Minibinder design against a Streptomycetaceae pyridoxamine 5'-phosphate oxidase family protein

Target sequence: MTLRAEHLDRGSALDLLAFARTGRVIYTVAAMPAVWPSRFHVAAGGDVLLQTPADSGLAQAIGGTLVAFEADDVGRSDGTGWCVTLLGRAMVGAEDPATGTVEIRILPESVHGRRFALPAVA

Starting binder, 64 residues: DDDENELDIDKYTKDEVAIILLYAYPQLLLDGYEDPDVVVEVGGYRFTRKTFERSFKKFLEKFS

Co-folded model of the target and the binder:
């Protein structure tokens, strides 16, 4: 068994990303890495959309900054897995007063997708 | 220099450089970091082991 990854083109990577429901925002605060898990959606143009409380550390830190985002499915029963990472600017929308949340939109400037074969789960 | 499209860290903030390097490094690892012919493009910049290590050294010198 090999962990060699087969590269996916951008469109195929974004298609896989659209099937996932959770991912991780990777960002920095004072150049220290931080990782925040979130539910998300992929917009028709490929942008990543997620919601977070307006007063969260995430919402306060990332407006206008460059962030990464990752989603994966490594537990598939057919022995396959995939991972998609992207790098892009994050835009923080206006607060929704009904929920106290903001929408974060990550514009994928670089996208890297990989598919690999995993050992069968015993 | 033979490192076309190398990251120019002077055009970015500390956090921007940090996230670019944090993103590029795992890509290089997965593609074979020890192979000098491996190239990963991030944000229009080319990263090899050599140029990544040089950029990381410059990052540490500028921001530490």
């Amino acid at each position: 068994m090999t962990l060699r990854a087969e590269h996916l083109d951008r469109g195929s990577a974004l298609d896989l990303l659209a099937f996932a429901r959770t991912g991780r925002v990777i960002y920095t605060v004072a150049a220290m890495p931080a990782v925040w898990p979130s539910r998300f959606h992929v917009a028709a143009g490929g942008d990543v959309l997620l919601q977070t409380p307006a007063d969260s550390g995430l919402a306060q830190a990332i407006g206008g900054t460059l962030v990464a985002f990752e989603a994966d499915d490594v537990g598939r029963s057919d022995g396959t897995g995939w991972c998609v990472t992207l790098l892009g600017r994050a835009m923080v929308g206006a607060e929704d007063p009904a929920t106290g949340t903001v929408e974060i939109r990550i514009l994928p400037e670089s996208v890297h997708g990989r598919r690999f074969a995993l050992p069968a789960v015993a | 220099d033979d490192d076309e499209n190398e990251l120019d860290i002077d055009k970015y903030t500390k956090d921007e450089v940090a996230i670019i390097l944090l993103y590029a490094y795992p890509q290089l690892l997965l593609d074979g970091y020890e192979d000098p012919d491996v190239v990963v493009e991030v944000g229009g910049y080319r990263f090899t082991r050599k140029t990544f290590e040089r950029s990381f050294k410059k990052f540490l010198e500028k921001f530490s």

The site on this oxidase family protein consists mostly of strands. The binder's first helix lies across target Ile26, Leu66, Val67 and Leu87, reaching the Ala30 and Ala31 loop at one end and His112 and Arg114 at the other. A binder strand and the loop after it run beside target Ser110 to His112. All structures and binding effects here are computed predictions, not experimental findings. Mutations always refer to the binder, and each variant is compared with the working design, which is the best so far.

Leu22→Arg replaces a residue of the first helix that only grazes target Ile26 and Pro33. Following this mutation, the binder is predicted to bind much less tightly. No reliable placement on the target emerges, but a long, charged side chain probably suits these nonpolar neighbors poorly.

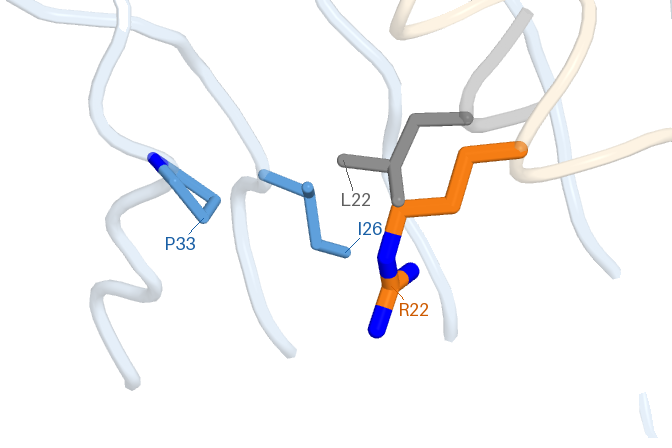
Leu22→Arg beside target Ile26 and Pro33, with the old side chain gray, the new one orange and target residues blue. Throughout, dashed lines are the polar contacts of just the one model drawn; the text goes by what most predictions agree on, which may be fewer bonds.

Ala18→Asp changes a small residue, one helical turn earlier, that rests against target Ala31. The binder with this mutation is a weaker predicted hit than the working design. Its position is uncertain, and the cost may come from pressing a carboxylate against a methyl group.

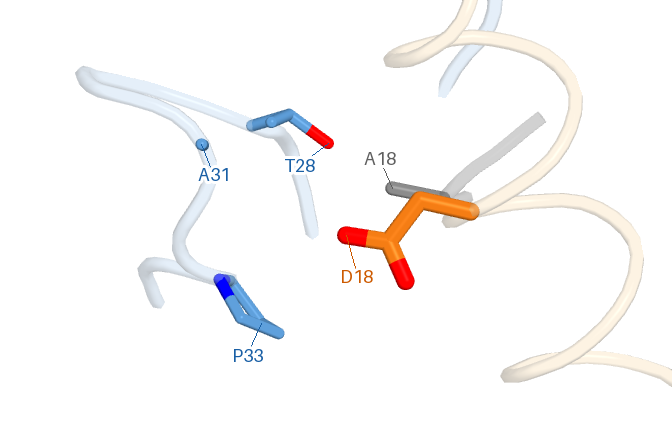
Ala18→Asp with target Thr28, Ala31 and Pro33.

Ala18→Tyr puts an aromatic ring at the same contact with target Ala31. Here predicted binding suffers, and the complex is poorly defined. Since an acid and an aromatic both lose to alanine, limited room is a plausible shared cause.

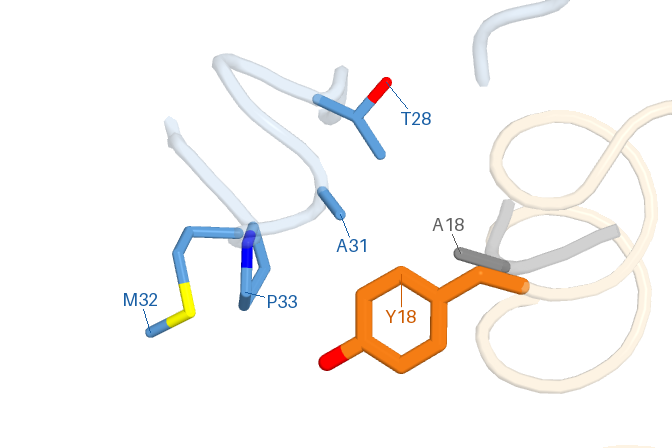
Ala18→Tyr with target Thr28, Ala31, Met32 and Pro33.

Ile19→Leu/Glu41→Lys/Val42→Lys alters both helix and strand. Binder Ile19 sits among target Ile26, Tyr27, Thr28, Leu66, Val67 and Leu87. On the binder strand, the Glu41 backbone hydrogen-bonds to target His112, and Val42 brushes target Leu87 and Ser110. When this variant is modeled, the complex is greatly destabilized. No dependable contacts can be read, and the reshaped nonpolar side chain, the added positive charge or both could be responsible.

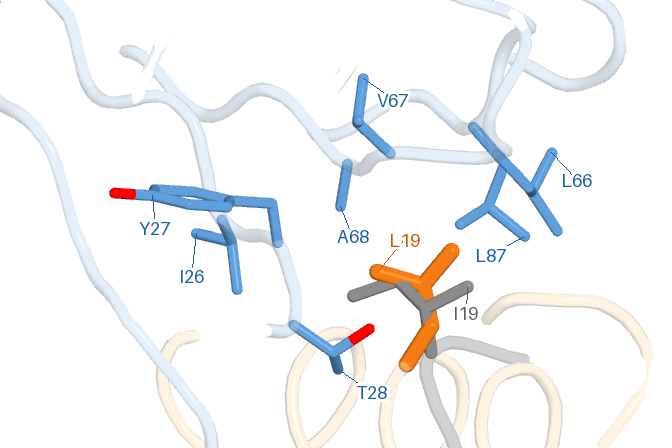
Ile19→Leu among target Ile26, Tyr27, Thr28, Leu66, Val67 and Leu87.

Val42→Thr changes only the strand residue lying loosely against target Leu87 and Ser110. The computed call is weakened binding relative to the working design, with no clear docking position. Threonine has nearly valine's shape, which suggests that its hydroxyl is unwelcome, either at the interface or within the binder.

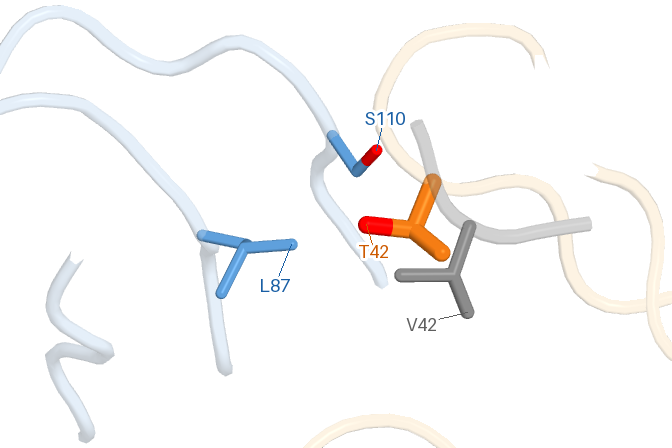
Val42→Thr near target Leu87 and Ser110.

Tyr23→Phe removes the hydroxyl from a mid-helix residue that lies against target Thr85, Leu86, Leu87 and His112 and hydrogen-bonds to His112 and the Thr85 backbone. After this change, the binder is expected to hold the target less tightly. Its placement is unresolved, but phenylalanine cannot make those hydrogen bonds, so their loss is the likely cause.

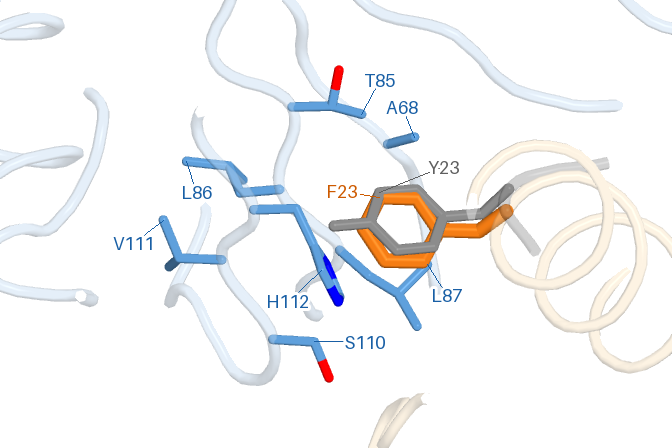
Tyr23→Phe with target Thr85, Leu86, Leu87 and His112.

Ala18→Lys/Leu30→Phe/Val42→Asp changes the alanine against target Ala31, a helix leucine against target Arg114, and the valine near target Leu87 and Ser110. This binder is a weaker hit than the working design in the prediction, and has no settled orientation. The result fits the earlier losses at binder positions 18 and 42, but says nothing separate about Phe30.

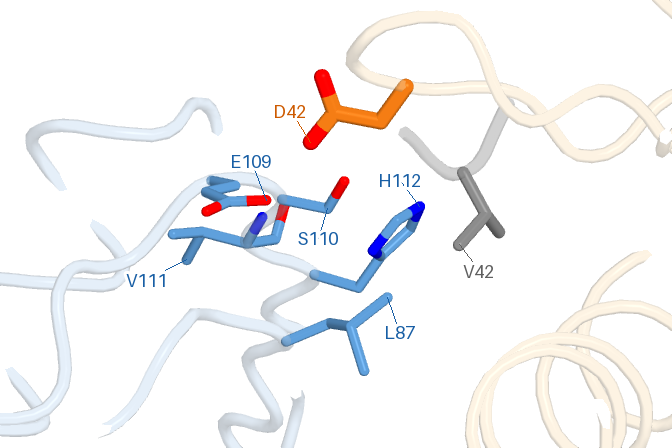
Val42→Asp, laid onto the earlier design's pose, with target Leu87 and Glu109 to His112.

Glu16→Asp/Gln27→Tyr/Asp31→His changes polar residues along the helix. Binder Glu16 forms a salt bridge with target Arg89. Binder Gln27 touches target His112 and hydrogen-bonds to Thr85 and Arg114, while binder Asp31 bonds to target His7 and pairs with Arg114. With these mutations, modeled binding suffers. The new contacts cannot be trusted, though shortening one acid and removing another plausibly weakens the pairing with the arginines.

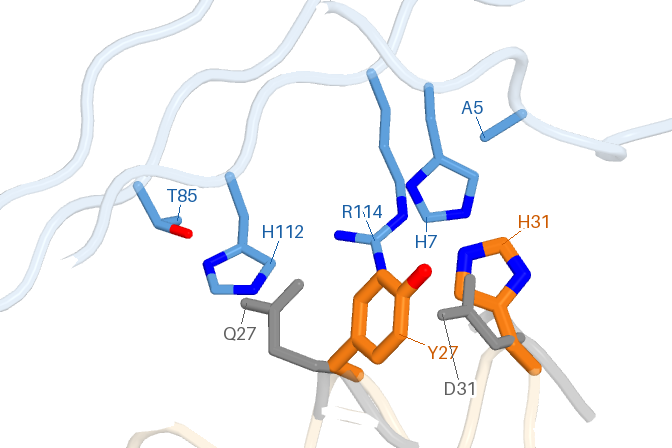
Gln27→Tyr/Asp31→His, laid onto the earlier design's pose, with target His7, Thr85, His112 and Arg114.

Lys14→Phe/Asp15→Glu/Val42→Met alters the start of the helix and the strand valine near target Leu87. Binder Lys14 leans on target Ala31, and binder Asp15 hydrogen-bonds to target Thr28 and the backbone of Ala30 and Ala31. In the model, this complex is destabilized, leaving no convincing arrangement. Glutamate may be too long for the loop's hydrogen bonds, although the mutations cannot be judged separately.

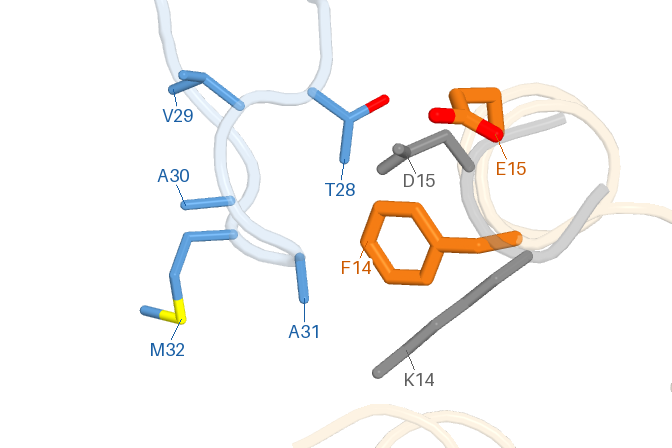
Lys14→Phe/Asp15→Glu beside target Thr28 to Met32.

Gln27→Asn shortens the amide that reaches target Thr85, His112 and Arg114. The predicted call is improved binding, and the variant becomes the working design. Binder Asn27 gives up target Thr85, stays against His112, and now bonds to Arg114 through its backbone as well as its side chain. Binder Tyr23 gains a hydrogen bond to target Thr85, and binder Val40 meets target His112. The shorter amide may let its neighbors settle closer.

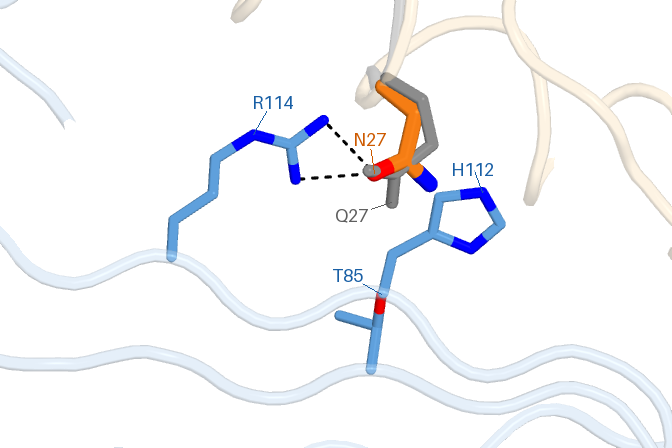
Gln27→Asn with target Thr85, His112 and Arg114.

Asp15→Ser/Ile19→Tyr/Glu41→Leu replaces the aspartate holding target Thr28 to Ala31, the isoleucine on the nonpolar patch, and the strand residue whose backbone bonds to target His112. Following these mutations, the binder is predicted to bind far less tightly, and it cannot be placed with confidence. Serine may fall short of the loop and tyrosine may crowd the patch, but neither effect is isolated.

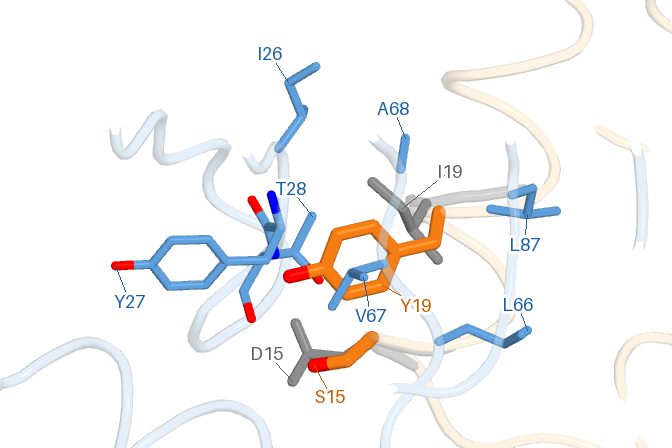
Asp15→Ser/Ile19→Tyr, laid onto the earlier design's pose, with target Ile26, Thr28, Leu66 and Leu87.

Gly43→Leu adds a side chain to a loop residue whose backbone hydrogen-bonds to target Ser110. The binder with this mutation is a much stronger predicted hit and becomes the working design. Binder Leu43 keeps that bond and lies against target Leu66, Leu87 and Glu109, while binder Tyr12 also reaches target Leu66. The leucine probably covers nonpolar surface that glycine leaves open.

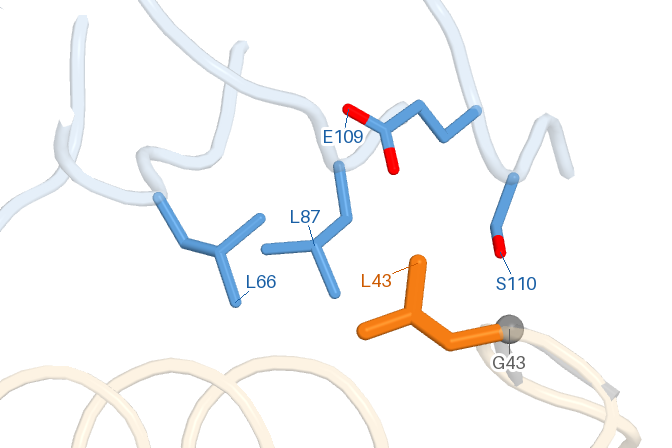
Gly43→Leu with target Leu66, Leu87, Glu109 and Ser110.

Tyr33→Phe takes the hydroxyl from a loop residue with no lasting target contact. Predicted binding is essentially unaffected, and the working design keeps tyrosine. Phenylalanine also stays clear of the target. Contacts shift elsewhere, with binder Asn27 gaining target Thr85 and binder Tyr12 losing target Leu66, apparently to little net effect.

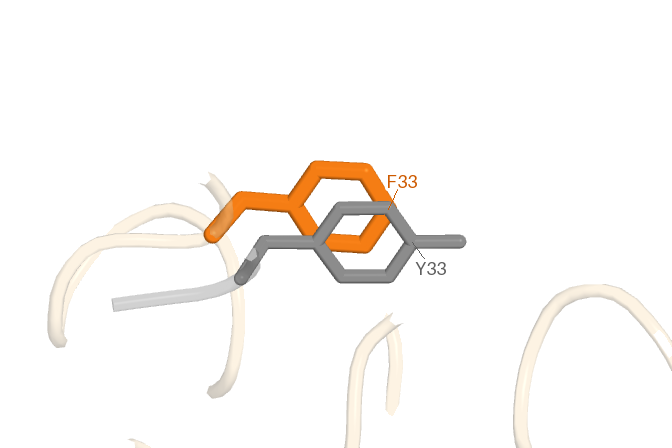
Tyr33→Phe, with no target residue close enough to be drawn.

Glu16→Met replaces the helix acid that pairs with target Arg89 and, in the working design, also touches target Leu66. When this mutation is modeled, the complex is destabilized. Methionine keeps the Leu66 contact but loses the salt bridge, and binder Tyr12, Asp15 and Ala18 each lose some packing. The charge seems to help seat this end of the helix.

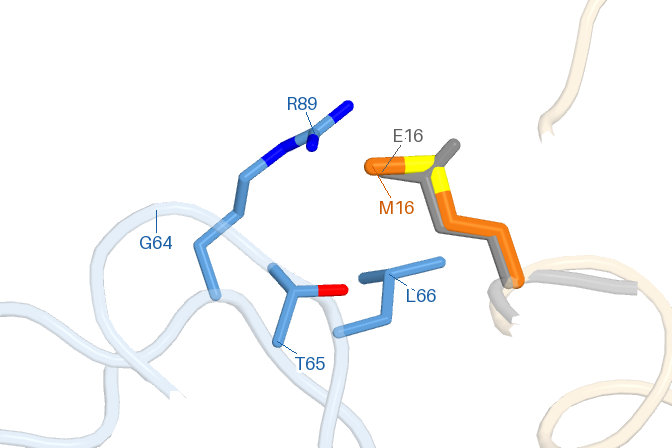
Glu16→Met with target Gly64, Thr65, Leu66 and Arg89.

Asp15→Thr changes only the residue that hydrogen-bonds to target Thr28 and the backbone of Val29, Ala30 and Ala31. The computed call is sharply weakened binding. Threonine touches target Thr28 and Ala31 but makes none of those bonds, and binder Ala18 loses contact with both residues. A carboxylate is well suited to accepting bonds from a loop's backbone amides, which likely makes aspartate an anchor here.

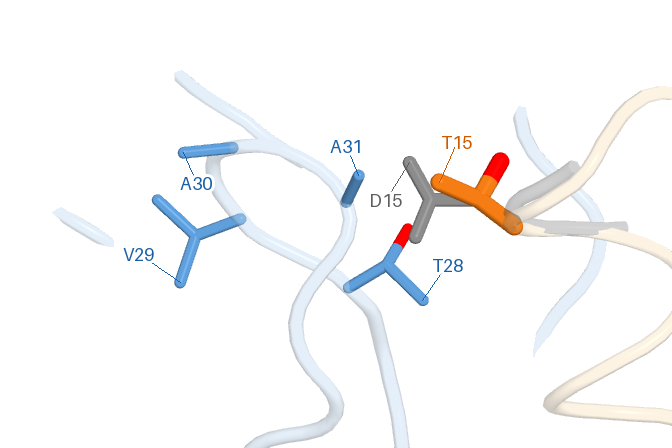
Asp15→Thr with target Thr28, Val29, Ala30 and Ala31.

Phe59→Pro changes a residue of the second helix that only skims target Ala31. With proline there, the binder is expected to bind less tightly. Proline has no persistent target contact. Binder Asp15 loses its backbone bond to target Thr28 and binder Tyr12 leaves target Leu66, although binder Tyr23 gains contacts with target Ser110 and Val111. These mixed shifts do not clearly explain the result, and proline may instead disturb the binder's own helix.

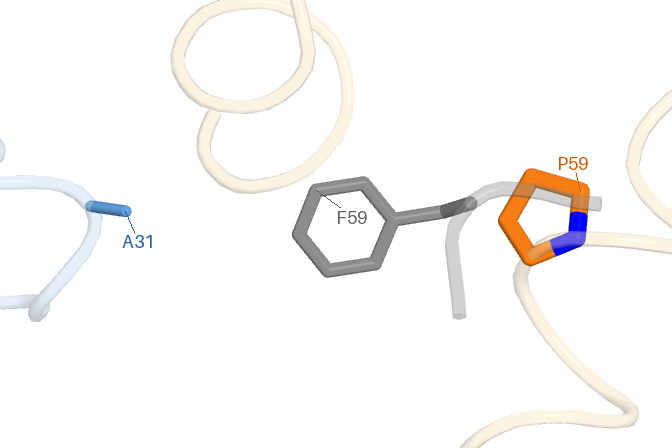
Phe59→Pro near target Ala31.

Ile19→Val/Pro26→His/Arg49→Lys trims the isoleucine that spans target Ile26 to Thr28, Leu66 to Ala68, and Leu87. Binder Pro26 in the first helix and Arg49 in the second have no regular target partners. This binder is a stronger predicted hit and becomes the working design. Binder Val19 keeps target Leu66, Val67 and Leu87, and binder Leu22 now rests on target Ile26. Binder His26 just reaches target Thr85, binder Tyr23 loses its added bond to that residue, and binder Lys49 stays off the interface. Valine may let the helix settle differently, or removing proline may steady it, but no single mutation can be credited.

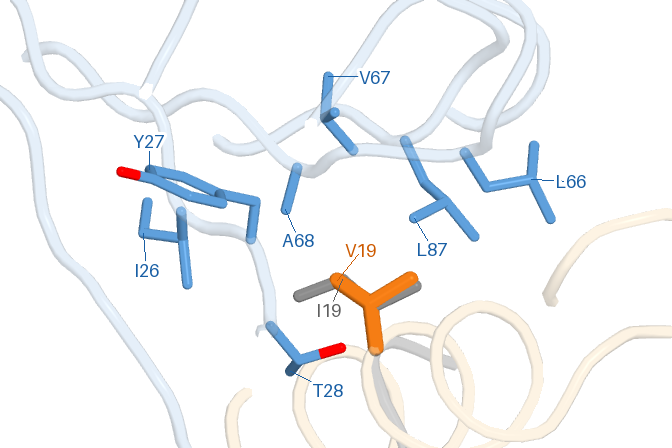
Ile19→Val with target Ile26 to Thr28, Leu66 to Ala68, and Leu87.

The best design overall carries Ile19→Val/Pro26→His/Gln27→Asn/Gly43→Leu/Arg49→Lys. It is predicted to bind far better than the starting binder, and its interface is modeled with confidence.

Final binder: DDDENELDIDKYTKDEVAVILLYAYHNLLLDGYEDPDVVVEVLGYRFTKKTFERSFKKFLEKFS

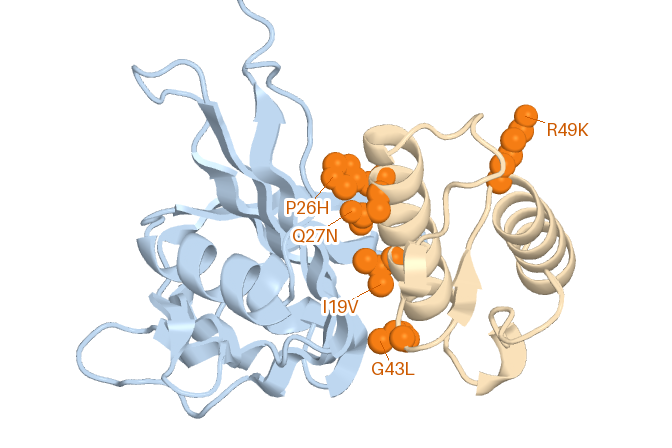
The final complex, with the target pale blue, the binder pale orange and the side chains that differ from the start as orange spheres.

Against this target, the predictions favor a helix with a nonpolar middle and closely fitted polar contacts on either side. On the binder, that means aspartate at 15 for target Thr28 to Ala31, glutamate at 16 for target Arg89, and tyrosine at 23, with its hydroxyl, for target Thr85 and His112. Asparagine is preferred to glutamine at 27, where it joins binder Leu30 and Asp31 around target Arg114. The patch at target Leu66 and Leu87 is covered by aliphatic side chains: binder Val19, Ile20 and Leu43, the last giving the largest predicted gain. The backbone at binder positions 41 and 43 holds target His112 and Ser110.

The predictions also favor keeping binder Ala18 small and Val42 as it is. They argue against arginine at 22, proline at 59, and replacements that give up the hydrogen bonds at 15 and 23 or the salt bridge at 16. Leucine and tyrosine at 19 also call for caution, though each appears only alongside other mutations.